Nanobody design against a ribonuclease P protein

The target is the ribonuclease P protein component from Candidatus Yanofskybacteria: MALPLKNRLKTERDFKNVFRKGKTVSSGLLFCKILQKELAASRFGFIVPARKFPLAVGRNKIKRILSEAVLAELPNIREGWDIIVGLQDKHKNREELIADLVKVLRKAGLIK

The starting nanobody, numbered sequentially along its chain: EVQLVESGGGLVQAGGSLRLSCVASGITVRDRVMAWYRQPPGNERDWVATITPDFTLYADSVKGRFTVSRDNAKNTLYLQMNSLEPEDTATYYCWDFETDIWGQGTLVTVSS

Co-folded model of the target and the binder:
Amino acid sequence: MALPLKNRLKTERDFKNVFRKGKTVSSGLLFCKILQKELAASRFGFIVPARKFPLAVGRNKIKRILSEAVLAELPNIREGWDIIVGLQDKHKNREELIADLVKVLRKAGLIK
Amino acid sequence: EVQLVESGGGLVQAGGSLRLSCVASGITVRDRVMAWYRQPPGNERDWVATITPDFTLYADSVKGRFTVSRDNAKNTLYLQMNSLEPEDTATYYCWDFETDIWGQGTLVTVSS
């Protein structure tokens, strides 16, 4: 099940704001750039490097895995943030990726 | 060990052009999320531009004047700066999203 529209970073302007003002946090295979906003649902954008995943279909699969993991954790994630999540290459499996997602969000102070 | 080394800064008259280089080691620049930031004298670091595998984003203040590109053979990220203005005076930094590594910066001074 995909993230609801209210939880997606979708526009060029949204990404620009996070890059302009956001703070970077990293852990494991993942790192994120986070920007606090006024009271609103948290929104997520995903970036996957083409070096490990040269075909767009492969990158979209990874983005889907991360998006589904965020959806599953959403009740435990603080509201009021715009978040870009980036993947380093060399993940081994889906479970490792999901575990690192939770770790980087916790390190960023985004888990309740 | 990741290092980013910027070069190409200098003194230039308003209306002029410069091309900055960021030579990477320990990573390849191909298809990575990388950015240029600048720090005007006495001010906070400002975002300039970000390049991703899927898109390139520019701050409104530089859009149409600056262009980010990469040369994968030379493992180098470029910032082409045209129509320079005194407000573009800053130390320019190259940044890698995945590692959160910054270069040492290169100074650009634009005189009127």

Every structure and every effect on binding described here is computed rather than measured.

1. Q: In the binder's CDR1, Thr28 hydrogen-bonds to target Arg51. What does asparagine in place of Thr28 do? A: The design ranks worse than the starting nanobody, which remains the parent sequence, the best design so far and the basis for the next change. No reliable binding pose emerges, so a disturbed hydrogen bond is only a possible explanation.

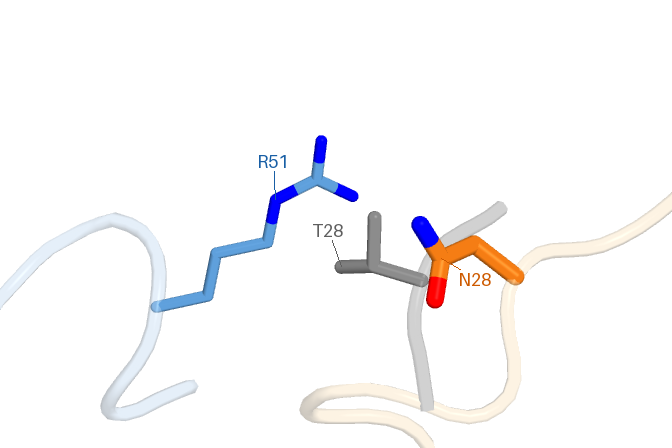
Asparagine in place of Thr28 near target Arg51, with the old side chain gray, the new one orange and target residues blue, as in all close-ups. Throughout, dashed lines are the polar contacts of just the one model drawn; the discussion ignores those that don't recur across predictions.

2. Q: Binder Arg30, also in CDR1, only grazes target Arg51. How does serine in place of Arg30 fare? A: The change is expected to hurt and is dropped. The complex cannot be modelled with confidence, and so faint an original contact does not explain the setback.

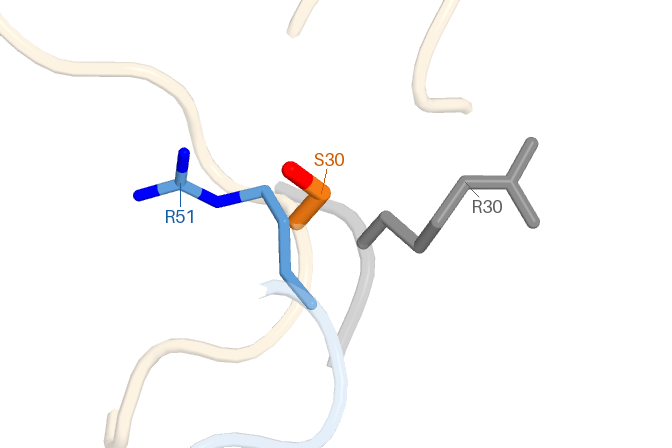
Serine in place of Arg30, with target Arg51.

3. Q: Phe55 in the binder's CDR2 rests against target Phe15. What follows from valine in place of Phe55? A: This is predicted to destabilize the complex greatly, and the parent sequence stays. There is no trustworthy pose to inspect, but a small, branched valine may be unable to replace the contact between two aromatic rings.

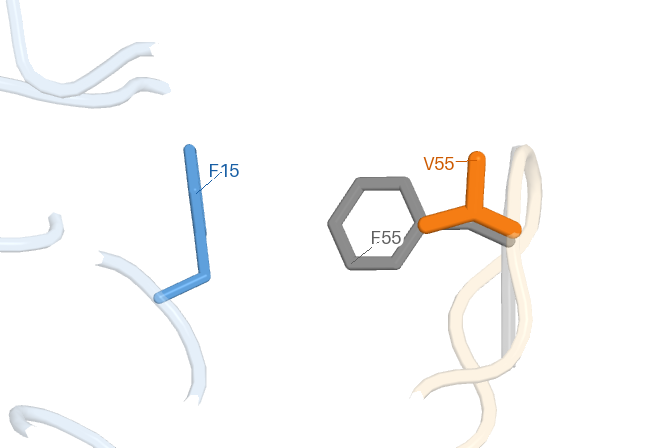
Valine in place of Phe55, with target Phe15.

4. Q: The backbone of binder Tyr58, in CDR2, hydrogen-bonds to target Lys16. How does isoleucine in place of Tyr58 rank? A: It ranks about level with the parent sequence and is not adopted. The bond persists, as a backbone bond can when the side chain is replaced. Elsewhere, binder Phe97 gains contact with target Thr24 and the backbone of binder Glu98 bonds to target Ser26, without evident net benefit.

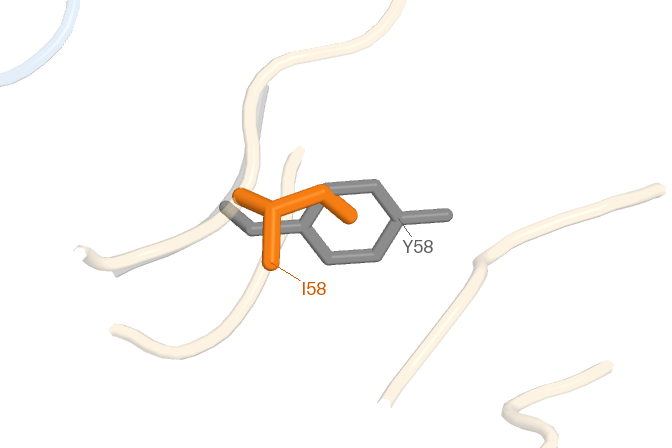
Isoleucine in place of Tyr58, with no target residue near enough to be drawn.

5. Q: Binder Arg32 in CDR1 lies near the like charge of target Arg51, while binder Thr50 in CDR2 touches target Phe19. What happens with lysine in place of Arg32 and valine in place of Thr50? A: The pair ranks worse and is discarded. No dependable pose is found, and neither change can be blamed individually. Lysine keeps the positive charge, so it probably offers little relief from repulsion, while valine removes a hydroxyl that may be useful.

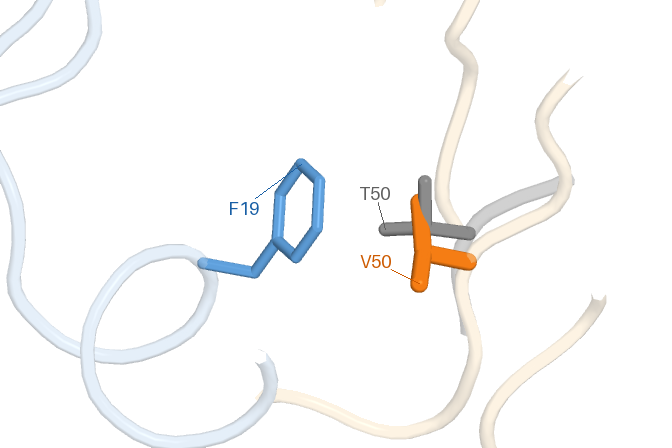
Valine in place of Thr50, with target Phe19.

6. Q: Asp31 in the binder's CDR1 sits against target Ala50. What is the effect of glycine in place of Asp31? A: It is predicted to stabilize the complex, and this design becomes the parent sequence. Gly31 forms a backbone-to-backbone hydrogen bond with target Ala50, and binder Thr52 gains contact with target Ile47. Flexible and lacking a side chain, glycine probably lets the two backbones approach more closely.

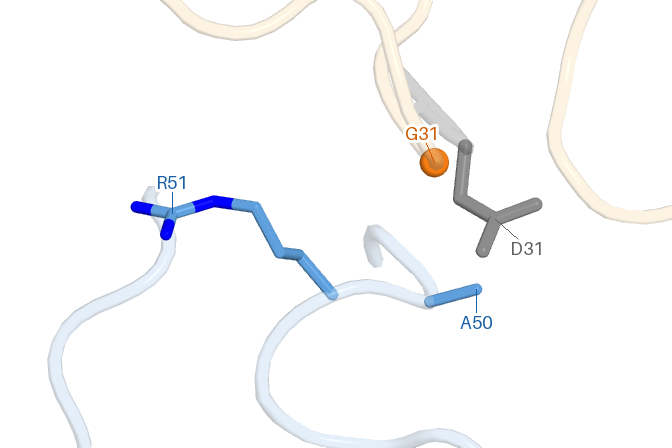
Glycine in place of Asp31, with target Ala50 and Arg51.

7. Q: Binder Thr28 now only brushes target Arg51, and binder Asp54 in CDR2 forms salt bridges with target Arg59 and Lys63. What comes of asparagine in place of Thr28 together with glutamate in place of Asp54? A: The combination ranks better, and both changes join Gly31 in the parent sequence. Asn28 settles against target Arg51 and Glu54 keeps both salt bridges, although binder Arg30 now lies near the like charge of Arg51. Glutamate's longer reach may suit the basic pair, or Gly31 may accommodate an asparagine that ranks worse alone in design 1. Neither change is isolated here, so the credit cannot be assigned.

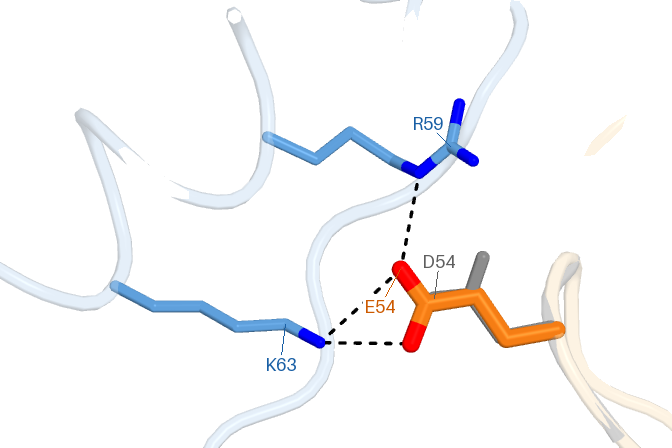
Glutamate in place of Asp54, with target Arg59 and Lys63.

8. Q: Binder Arg30 is close to target Arg51, and binder Tyr58 has its backbone bond to target Lys16. How do lysine in place of Arg30 and asparagine in place of Tyr58 fare? A: The ranking hardly moves, so the parent sequence is kept. Lys30 makes only marginal contact with Arg51 and Asn58 preserves the backbone bond, but binder Lys63 loses its salt bridge to target Glu12. Reduced repulsion and lost attraction may cancel.

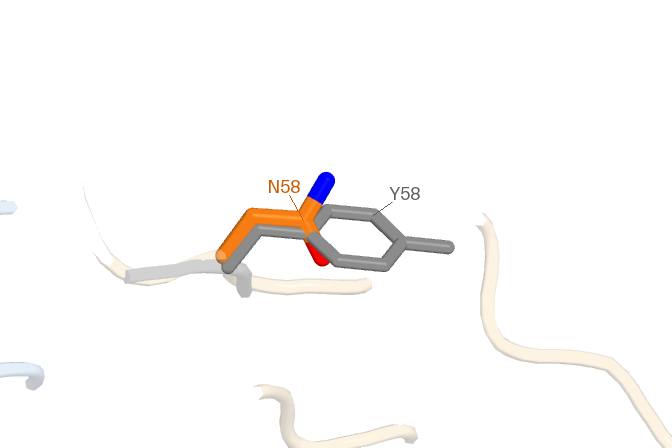
Asparagine in place of Tyr58, with no target residue within drawing range.

9. Q: Binder Val33 in CDR1 contacts target Phe19 and Ile47. Binder Glu98 in CDR3 lies against target Phe31 and Gln88 and hydrogen-bonds to the backbone of Asp89. What do isoleucine in place of Val33 and threonine in place of Glu98 do? A: Together they are expected to hurt badly, and neither is kept. Ile33 touches only Ile47, and Thr98 only Gln88. Target Phe19 trades its contact with binder Trp95 for one with Phe97, binder Arg32 gains a salt bridge to target Asp89, and binder Arg30 no longer crowds target Arg51. The lost packing and hydrogen bond plausibly outweigh the gains.

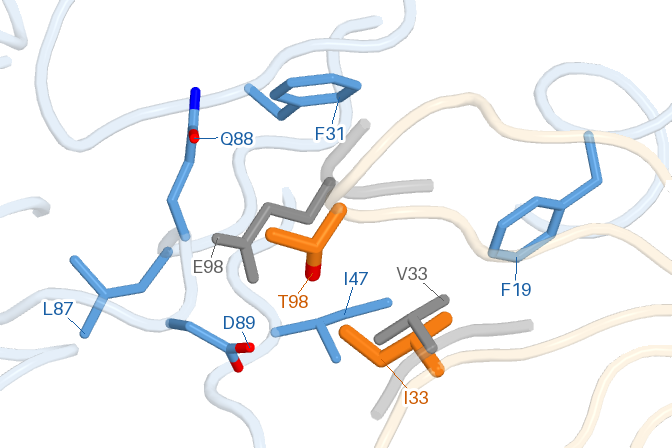
Threonine in place of Glu98 and isoleucine in place of Val33, with target Phe19, Phe31, Ile47, Leu87, Gln88 and Asp89.

10. Q: What about isoleucine in place of Val33 alone, where the binder's valine meets target Phe19 and Ile47? A: This design ranks worse and is set aside. Ile33 keeps both contacts and also reaches target Pro49, so more contact is no guarantee of a better rank. The extra bulk may disturb a snug fit, and the steeper fall in design 9 suggests that Thr98 adds a cost there.

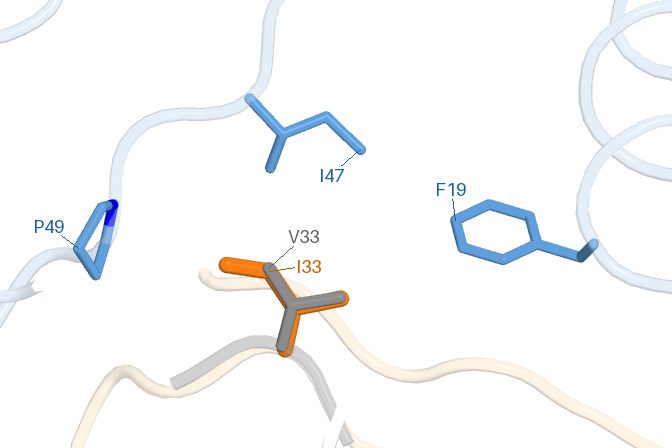
Isoleucine in place of Val33, with target Phe19, Ile47 and Pro49.

11. Q: The parent sequence now carries Asn28, Gly31 and Glu54, and its Tyr58 still bonds through the backbone to target Lys16. What does isoleucine in place of Tyr58 do here? A: It is expected to help, and Ile58 enters the parent sequence. The backbone bond is unchanged, so the contacts do not explain the gain. Since the same change is neutral in design 4, its value seems to depend on the rest of the binder.

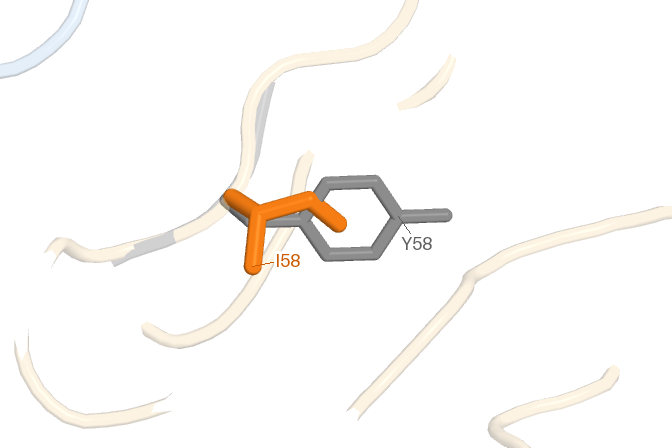
Isoleucine in place of Tyr58, with no target residue close enough to show.

12. Q: Binder Gly31 and target Ala50 share a hydrogen bond between their backbones. What is the result of aspartate in place of Gly31? A: The design ranks far worse, so glycine stays. Asp31 touches target Ala50 and Arg51 and bonds to the backbone of Arg51, but the bond to Ala50 is gone. Binder Asn28 also loses its packing against Arg51, and binder Glu98 its bond to target Asp89. As design 6 suggests, close backbone approach seems to matter more here than an acid beside an arginine.

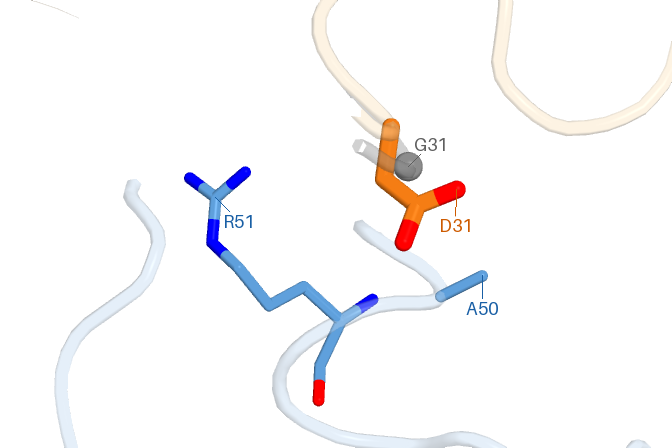
Aspartate in place of Gly31, with target Ala50 and Arg51.

13. Q: Phe97 in the binder's CDR3 lies across target strand residues Phe31, Cys32, Lys33 and Ile84. How does leucine in place of Phe97 compare? A: It is predicted to destabilize the complex severely and is rejected. The binder cannot be placed reliably. Leucine is hydrophobic too, which suggests that this surface favors the breadth and flatness of a ring.

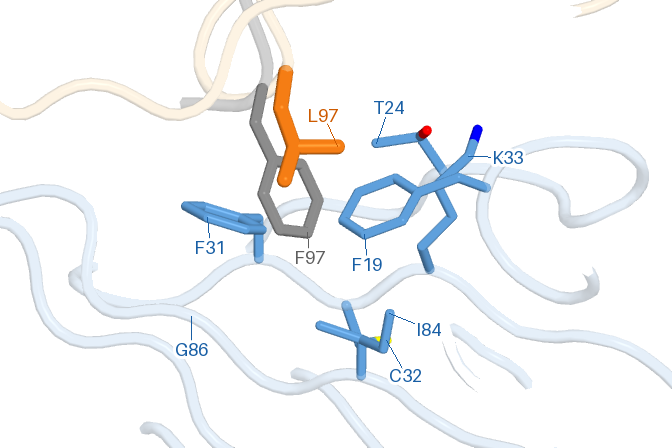
Leucine in place of Phe97, with target residues including Phe31, Cys32, Lys33 and Ile84.

14. Q: Binder Leu57 in CDR2 sits among Glu12, Phe15, Lys16 and Phe19 on a target helix. What happens with phenylalanine in place of Leu57? A: This ranks far worse than the parent sequence, which keeps its leucine. No convincing pose results, but a larger, rigid ring may not fit between these helix side chains.

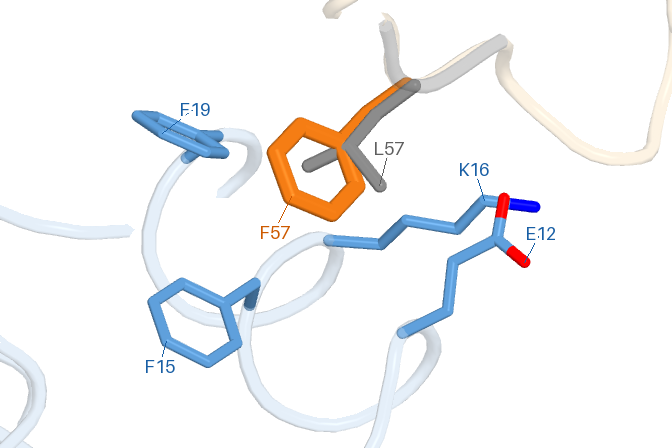
Phenylalanine in place of Leu57, with target Glu12, Phe15, Lys16 and Phe19.

15. Q: Ala59 in the binder's CDR2 has no consistent contact with the target. What does tyrosine in place of Ala59 bring? A: The change is expected to hurt greatly and is not carried forward. Tyr59 lies against target Arg20 and hydrogen-bonds to it, contacts that do not account for the outcome. The large ring may strain the nearby interface or the binder itself.

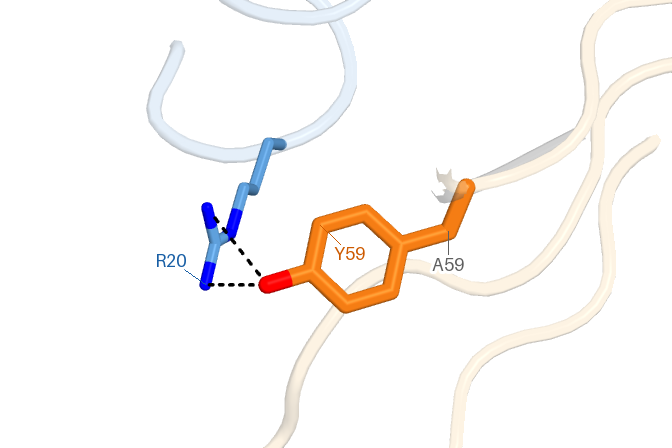
Tyrosine in place of Ala59, with target Arg20.

16. Q: Binder Leu57 touches target Glu12, Phe15, Lys16 and Phe19, and the backbone of binder Ile58 bonds to Lys16. How do glycine in place of Leu57 and alanine in place of Ile58 fare? A: They are predicted to destabilize the complex sharply, and the parent sequence stands. The pose is too uncertain to interpret. Removing leucine's packing against the helix is a likely cause, though the two changes are not separated.

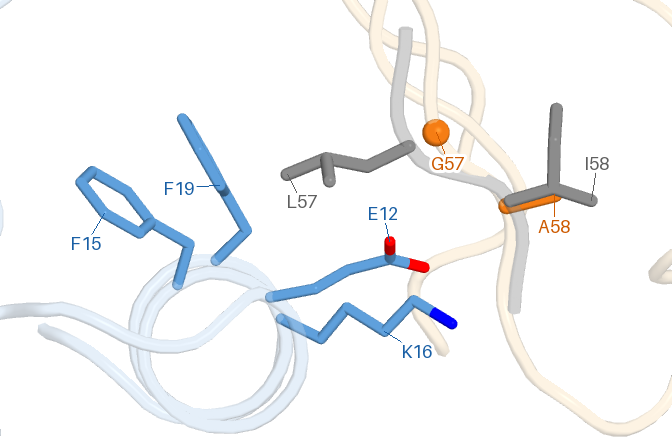
Glycine in place of Leu57 and alanine in place of Ile58, laid onto the pose of the parent sequence, with target Glu12, Phe15, Lys16 and Phe19.

The best design overall is design 11: EVQLVESGGGLVQAGGSLRLSCVASGINVRGRVMAWYRQPPGNERDWVATITPEFTLIADSVKGRFTVSRDNAKNTLYLQMNSLEPEDTATYYCWDFETDIWGQGTLVTVSS

It has asparagine in place of Thr28, glycine in place of Asp31, glutamate in place of Asp54 and isoleucine in place of Tyr58. It ranks far better than the starting nanobody, and its interface is predicted with moderate confidence.

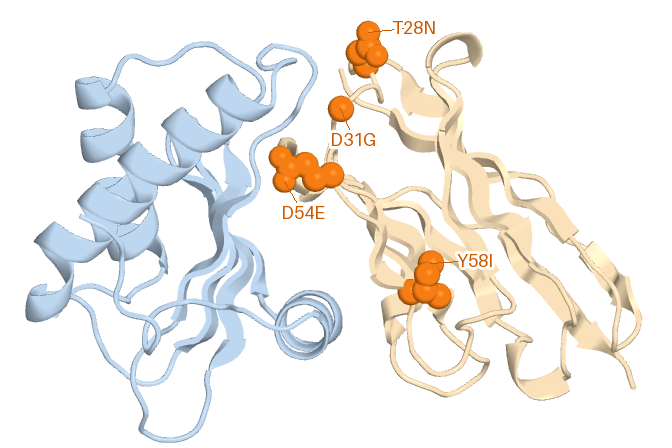
The whole final complex, with the target pale blue, the binder pale orange and the side chains that differ from the start as orange spheres.

The predictions favor a binder with closely fitted hydrophobic side chains: leucine at 57 against the target helix, a small valine at 33 against target Phe19 and Ile47, and an aromatic ring at 97 on the target strands. Phenylalanine is also favored over valine at 55, although it is not among the final modelled contacts. Binder Tyr37, Trp47, Thr50 and Trp95 gather around target Phe19 as well, but none is changed on its own.

Around this core, the favored design sets acids against the target's basic residues: binder Glu54 pairs with target Arg59 and Lys63, binder Asp60 with target Lys16, and binder Asp46 with target Arg20. The predictions also prefer glycine at 31 for its backbone bond to target Ala50, and appear to favor a long glutamate at 98 that reaches the backbone of target Asp89. Binder Asn28 and Ile58 are favored only in the company of other changes.

The predictions argue against added bulk at binder positions 33, 57 and 59, aspartate at 31, serine at 30, smaller aliphatic side chains at 55 and 97, and trimming 57 and 58 together.